Single and paired edits to a nanobody against a DUF3240 domain-containing protein

The target was a DUF3240 domain-containing protein from Bacteroidota.

Target sequence: MKLLIITCLKEYQPDVADMLGKAKIKVFSVSETTGFKDDHTTDLMDSWFAARKESYDSLFIFSFTNEENAQQAMQLIKAYNETNATAYPVRAFVVAVEQSSY

Starting nanobody, numbered sequentially along the chain: DVQLVESGGGSVQAGGSLRLSCAASGKLDNAAIMGWFRQAPGKEREGVAAGSALVSARYYADSVKGRFTVSLDNAENTVYLQMNSLKPEDTALYYCAAYNLNGGRAYEVSAYEYWGQGTQVTVSS

Structure prediction before any mutation:
């Protein structure tokens, strides 16, 4: 059993859902989140006025799935990111499940 | 090893259309990115359009959006570039290129492992 975690901008949700479907992942959970990116390099005056420059609506998506489906989803997401010109790629992680109540 | 062979280049009047084809021989991954670059005299090679058979997403340069369409045929390992409403500024040597996913971007020359010899497209006013 694998845990597939995906984070992305909210606007990418339809594309991510389509890719999960292509990977035969029929059950997944979605949580809305706020993403932060701190892009500061300047003096104190800029820090005073520039707090929270990059705050964006994002999603935390996860599914417990098998190795084959997780790897297929990973390949789809990699192809998606390398084709799109975006500063905020879809991020995906596959984690081994050590123990489950099922 | 992968070899890419372009075809379909030629001369056309402004406003006309051309269709480029690129056949790949050898072993590309089914996730491979295939795309088109162009180089006009005195300019750097630039990305035009690209995609993967694996996803519906496509890359297009801003200068060609709405006029050019890239498509891929999985069964034939072939990528196409349909070029409509051609302008004199589209005159260039057009290259087919491909790479297996490597964390790069489809518009970056440095991401691409395999290159064709190029086909000339000339658009007269």
């Amino acid at each position: 059993m694998k845990l597939l975690i995906i984070t992305c901008l909210k606007e990418y949700q339809p594309d991510v859902a389509d890719m999960l479907g292509k990977a035969k992942i029929k059950v997944f959970s979605v949580s809305e989140t706020t993403g932060f990116k701190d892009d500061h390099t300047t003096d104190l005056m800029d820090s005073w006025f520039a707090a929270r420059k990059e705050s964006y609506d994002s999603l935390f998506i996860f599914s417990f799935t098998n190795e084959e489906n997780a790897q297929q989803a990973m390949q789809l997401i990699k192809a998606y990111n390398e084709t799109n010109a975006t500063a905020y790629p879809v991020r995906a992680f596959v984690v081994a499940v050590e123990q489950s109540s099922y | 090893d992968v070899q890419l062979v372009e075809s379909g280049g030629g001369s056309v009047q402004a406003g006309g259309s051309l269709r480029l084809s690129c056949a790949a021989s050898g072993k590309l991954d089914n996730a491979a990115i295939m795309g088109w670059f162009r180089q006009a005299p005195g300019k750097e090679r630039e990305g035009v359009a690209a995609g993967s058979a694996l996803v519906s997403a496509r890359y297009y340069a801003d200068s060609v959006k709405g006029r050019f369409t890239v498509s891929l045929d999985n069964a034939e390992n072939t990528v196409y570039l349909q070029m409509n409403s051609l302008k004199p500024e589209d005159t260039a040597l057009y290259y087919c290129a491909a790479y297996n996913l490597n964390g790069g971007r489809a518009y970056e020359v440095s991401a691409y492992e395999y290159w064709g010899q190029g086909t000339q497209v000339t658009v007269s006013s």

All structures and outcomes here were computed by prediction, and none was measured in an experiment.

Trial 1 made S52N/A57V in the binder's CDR2. S52 had only grazed target A79, while A57 lay against target Y80 and T83. The pair came out ahead of the starting design in the prediction and became the reference, the running best on which further edits were made. N52 packed on A79, and V57 added target N84 to its contacts. Slightly larger side chains may have filled space along this helix, though neither edit was tested alone.

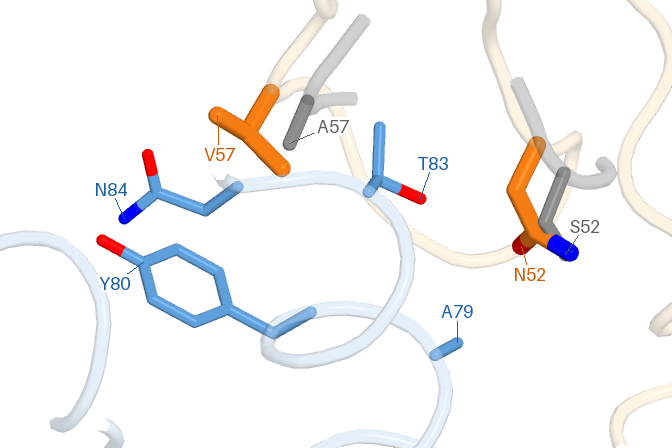
A57V and S52N near target A79, Y80, T83 and N84, with old side chains gray, new ones orange and target residues blue. The close-ups each come from a single predicted structure, whose polar contacts are dashed; the text counts only contacts that most of the models share.

Trial 2 combined R58S in CDR2 with A106L in CDR3. R58 had brushed target T83, and A106 shared a backbone-to-backbone hydrogen bond with target E82. The variant fell far behind in the prediction, and no reliable complex was obtained. Leucine may have crowded the close backbone approach to E82, but the loss of arginine could also have mattered.

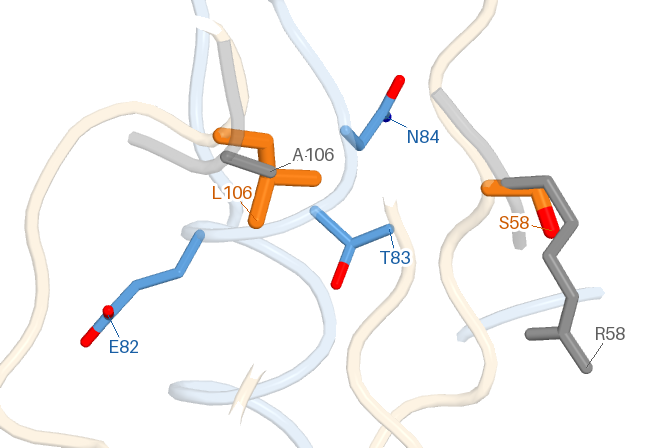
A106L and R58S laid onto the reference pose, with target E82, T83 and N84.

In trial 3, CDR3 received Y99F/R105K. Y99 had hydrogen-bonded to target E82, which R105 scarcely reached. The prediction was essentially unchanged, so the reference stayed. F99, lacking the hydroxyl, hardly met E82, and binder G104 lost its backbone bond to that residue, while K105 bonded to the backbone of target N81. The gain may have offset the losses.

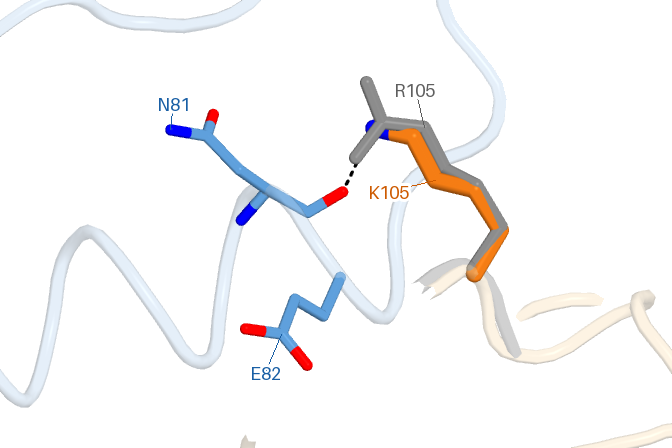
R105K with target N81 and E82.

Trial 4 tested G104D, at a CDR3 glycine whose backbone bonded to target E82. This edit was expected to hurt binding and was dropped. D104 lost the bond and kept only marginal contact. A carboxylate near the acidic E82 was probably unfavorable, and the loop may also have needed the flexibility of glycine.

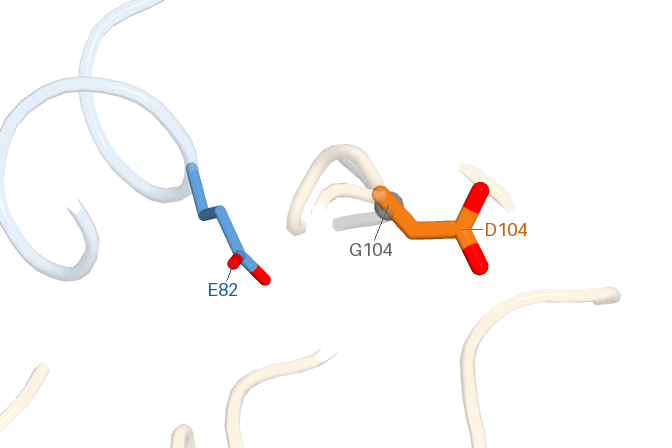
G104D with target E82.

Trial 5 introduced A31N/L101N. In CDR1, A31 had rested on target Q75, and in CDR3, L101 lay across target K78, A79 and E82. The prediction put the variant far behind and could not place it with confidence. A shorter, polar residue at 101 plausibly removed useful nonpolar packing, although its effect was not separated from that of A31N.

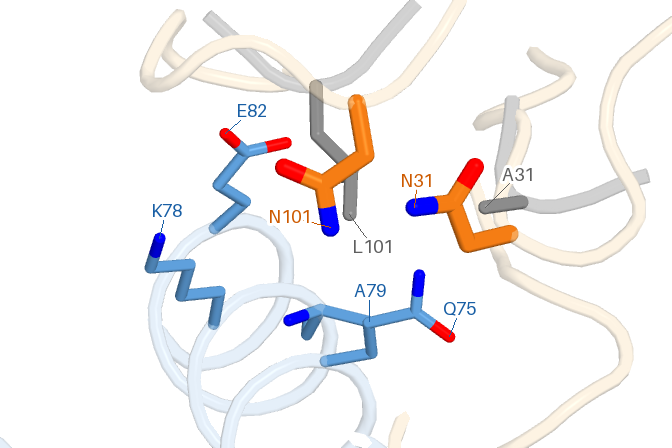
L101N and A31N with target Q75, K78, A79 and E82.

The edits in trial 6 were L54V/N102K. L54 in CDR2 had packed on target Q75 and L76 and made a backbone hydrogen bond to target K22, while the backbone of N102 in CDR3 bonded to target E82. Together they were expected to hurt considerably. The shorter V54 retained K22 and L76 but lost Q75, and K102 barely reached E82 despite its complementary charge. These losses apparently outweighed a new hydrogen bond from binder N52 to target T83.

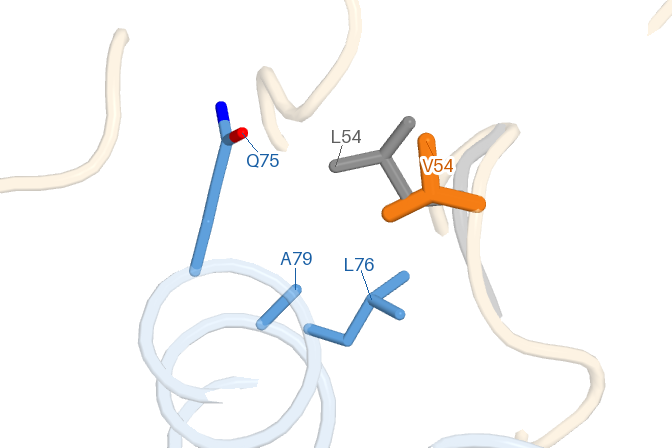
L54V with target Q75, L76 and A79.

Trial 7 placed methionine in CDR2 and CDR3 through N52M/G103M. N52 had contacted target A79, and the backbone of G103 bonded to target E82. This variant came out far behind in the prediction, with its placement on the target uncertain. Either long side chain could have been too bulky, particularly where a glycine had brought the loop close to E82.

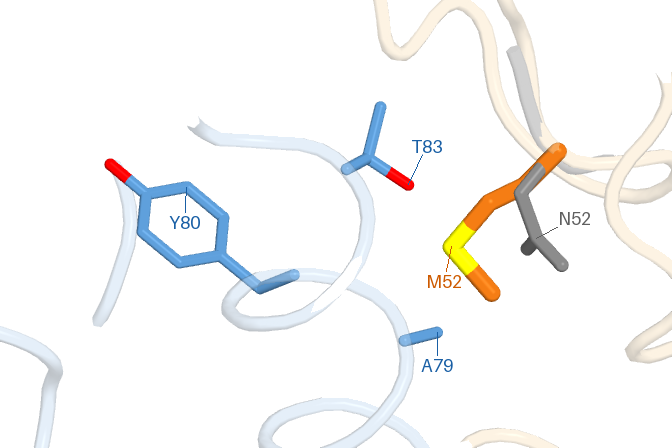
N52M laid onto the reference pose, with target A79, Y80 and T83.

Trial 8 changed neighboring CDR2 residues with S56T/V57H. S56 had been in faint contact with target K22, and V57 sat on target Y80, T83 and N84. The prediction placed the pair behind the reference. Both new residues kept the same partners, and binder A106 gained packing on T83, so the contacts did not explain the decline.

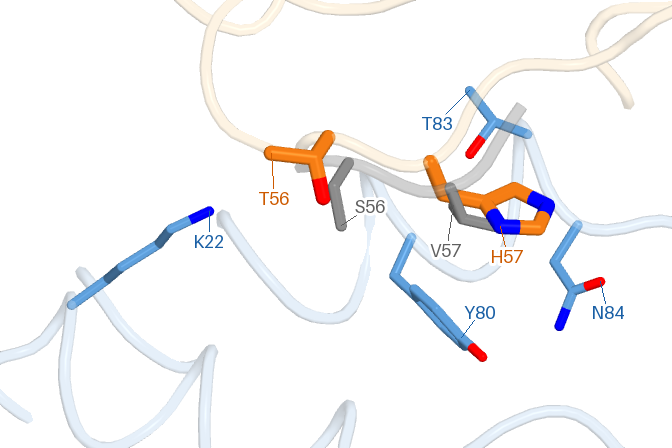
V57H and S56T with target K22, Y80, T83 and N84.

Trial 9 paired G51P in CDR2 with Y99F in CDR3. G51 had lightly touched target T83, and Y99 supplied its hydrogen bond to target E82. The combination was expected to hurt greatly, and no dependable binding arrangement emerged. Because Y99F had been tolerated alongside R105K, proline was the likelier cause, perhaps through its constraint on the backbone.

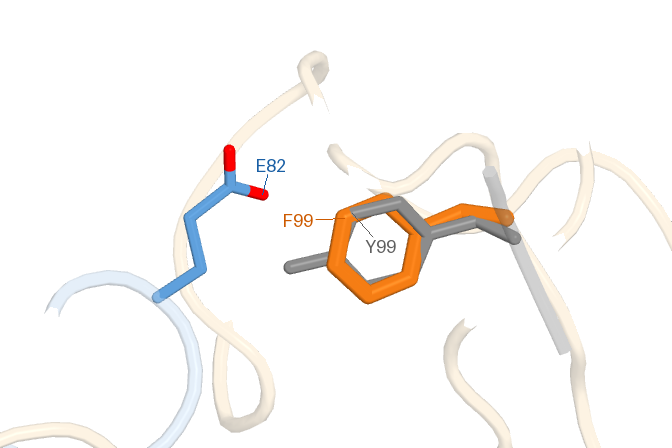
Y99F laid onto the reference pose, with target E82.

In trial 10, CDR3 carried L101M/N102E. L101 had covered target K78, A79 and E82, and N102 bonded to E82 through its backbone. The variant finished far behind in the prediction. Those contacts all persisted, and binder L54 added target A79, leaving no obvious structural explanation. Repulsion between the new glutamate and E82 was one possibility, and a poorer fit of the flexible methionine was another.

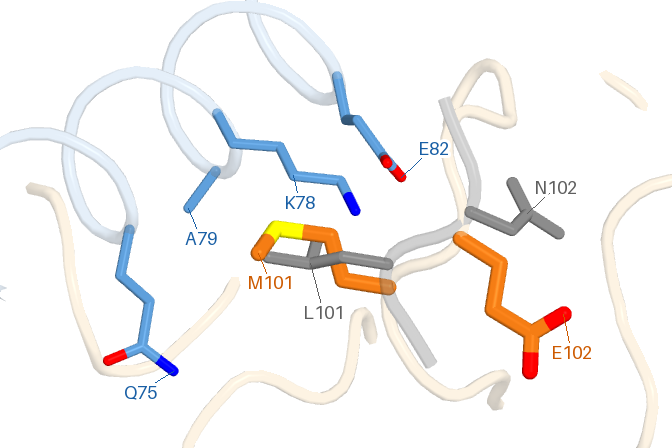
L101M and N102E with target Q75, K78, A79 and E82.

Trial 11 made V55I in CDR2, where valine occupied a largely hydrophobic patch formed by target M19, L76, A79 and Y80. The edit was expected neither to help nor to hurt, and valine was retained. I55 kept M19, A79 and Y80 but lost L76. The patch seemed to accept another beta-branched residue without rewarding the extra carbon.

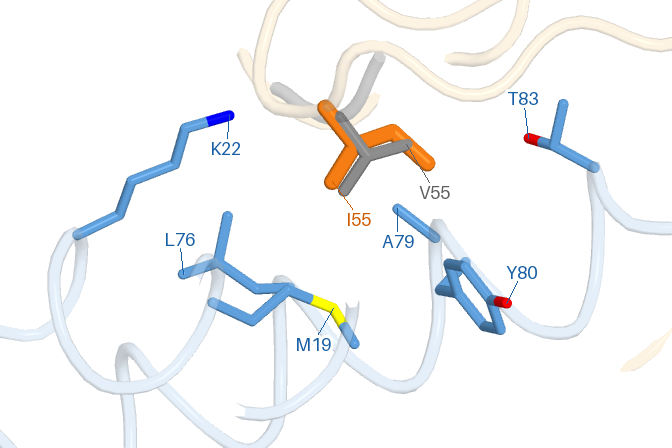
V55I with target M19, K22, L76, A79, Y80 and T83.

Trial 12 applied I33N/V55L. I33 in CDR1 had packed on target E82, and V55 filled the same hydrophobic patch on the target. The predicted outcome was far behind the reference, without a trustworthy model of the complex. Asparagine may have removed needed nonpolar surface at 33, or the different branching of leucine may have fitted poorly at 55.

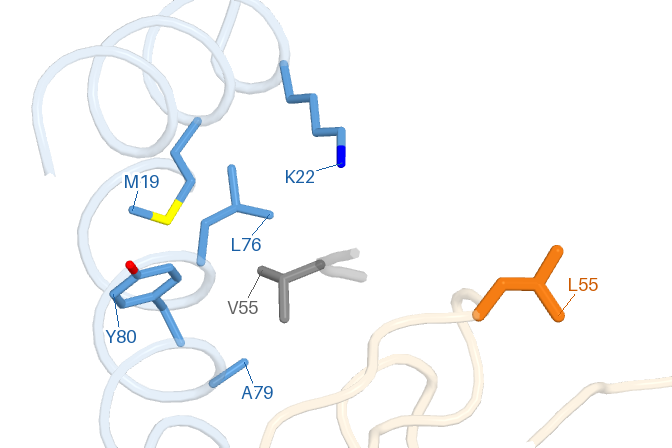
V55L laid onto the reference pose, with target M19, K22, L76, A79 and Y80.

Trial 13 tested A31Y, at the CDR1 alanine that touched target Q75. The edit was expected to help and was carried into the reference. Y31 reached both Q75 and L76 of the target, and binder I33 gained target A79. Meanwhile, binder L54 lost Q75, and binder V55 lost target A79 and Y80. The aromatic ring probably covered enough additional helix surface to outweigh those losses.

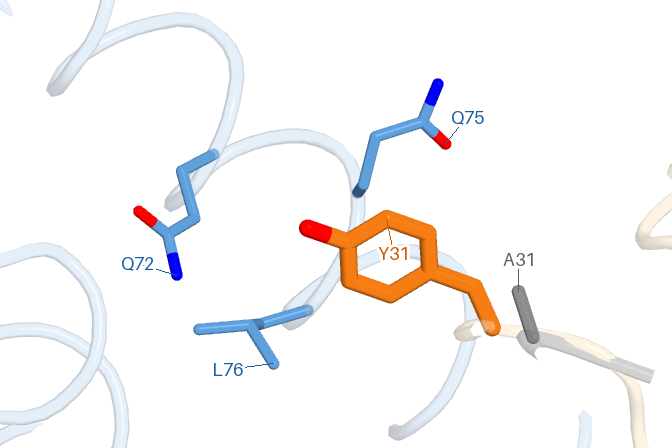
A31Y with target Q72, Q75 and L76.

Trial 14 brought S56R in CDR2 together with Y107W in CDR3. In the updated reference, S56 hydrogen-bonded to target D15, and Y107 lay on target A85. The pair came out ahead in the prediction, and both edits were kept. R56 packed against target D18 and formed a salt bridge with it, W107 spanned target N84 and A85, and binder V55 regained target Y80. Charge pairing and the larger ring could each have contributed.

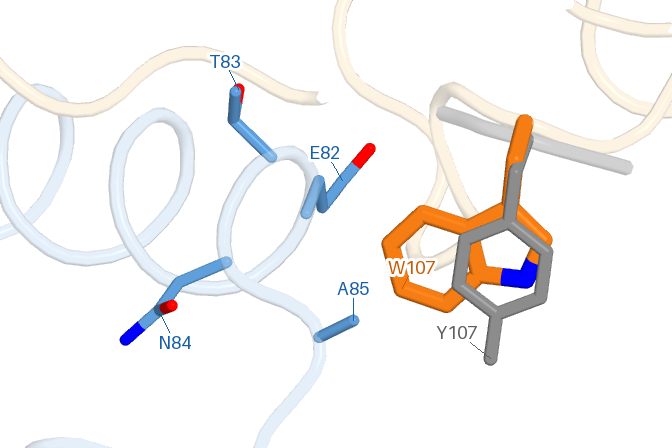
Y107W with target E82, T83, N84 and A85.

Trial 15 made L101W alone, replacing the CDR3 leucine that lay on target K78, A79 and E82. It was expected to hurt severely, and the binder could no longer be positioned reliably. Tryptophan was probably too large for this site. Together with the asparagine and methionine variants, each of which carried a second edit, this suggested a preference for the size and shape of leucine.

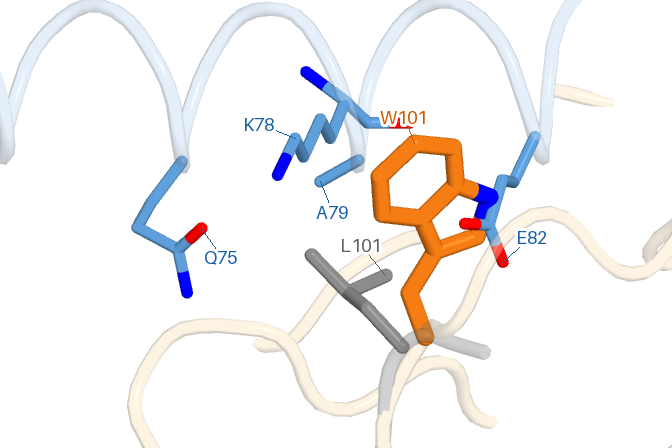
L101W laid onto the reference pose, with target Q75, K78, A79 and E82.

Trial 16 restored the original CDR2 alanine with V57A, where valine had contacted target Y80, T83 and N84. The variant came out about level in the prediction, and the reference was unchanged. A57 kept the same partners, while binder R56 gained packing and a salt bridge with target D15. Valine therefore appeared dispensable in this background, although the added bridge could have masked a small cost.

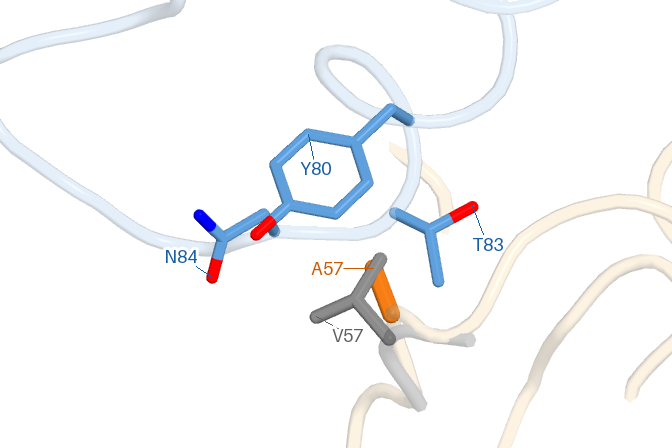
V57A with target Y80, T83 and N84.

Trial 17 introduced I33D/R105N. I33 in CDR1 had rested on target A79, and R105 in CDR3 only skirted target E82. The prediction left this variant far behind and gave no convincing complex. As with I33N, a polar residue at 33 may have cost hydrophobic packing, though both substitutions came with another edit. Adding an acid and removing a base near E82 may have compounded the problem.

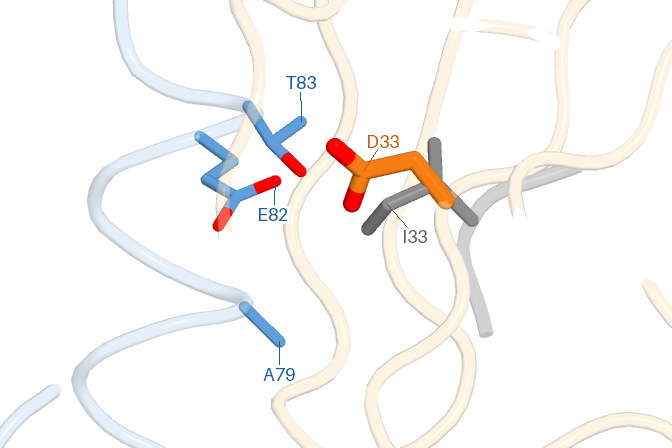
I33D laid onto the reference pose, with target A79, E82 and T83.

The best design overall was the one from trial 14, carrying A31Y/S52N/S56R/A57V/Y107W. It came out far ahead of the starting nanobody in the prediction, and its interface was modelled with confidence.

Final sequence: DVQLVESGGGSVQAGGSLRLSCAASGKLDNYAIMGWFRQAPGKEREGVAAGNALVRVRYYADSVKGRFTVSLDNAENTVYLQMNSLKPEDTALYYCAAYNLNGGRAWEVSAYEYWGQGTQVTVSS

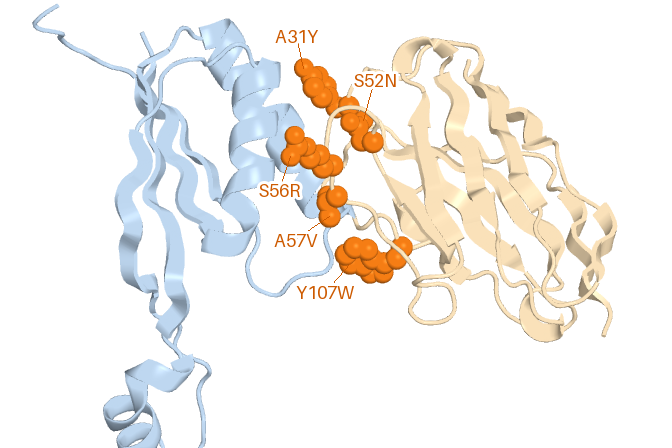
The final complex, with the target pale blue, the binder pale orange and side chains that differ from the start shown as orange spheres.

The predictions favored a binder that covered the target helix from Q75 to T83 with well-fitted, mostly nonpolar side chains. On the binder, this meant tyrosine at 31 against target Q75 and L76, isoleucine at 33 against A79, and leucine at 101 across K78, A79 and E82. In CDR2, leucine at 54 lay on target L76 with its backbone bonded to K22, valine or isoleucine at 55 suited the patch around target M19 and Y80, and valine or alanine sufficed at 57. Asparagine at 52, arginine at 56 facing target D15 and D18, and tryptophan at 107 over target N84 and A85 were also favored, though each arrived as part of a pair.

Target E82 was the polar anchor, held by binder Y99 and the backbones of G103, G104 and A106, and the predictions favored keeping those backbone positions small. Single edits argued directly against aspartate at 104 and tryptophan at 101. Paired edits argued less certainly against polar residues at 33, proline at 51, a shorter side chain at 54, either charge at 102, and added bulk at 52, 103 or 106.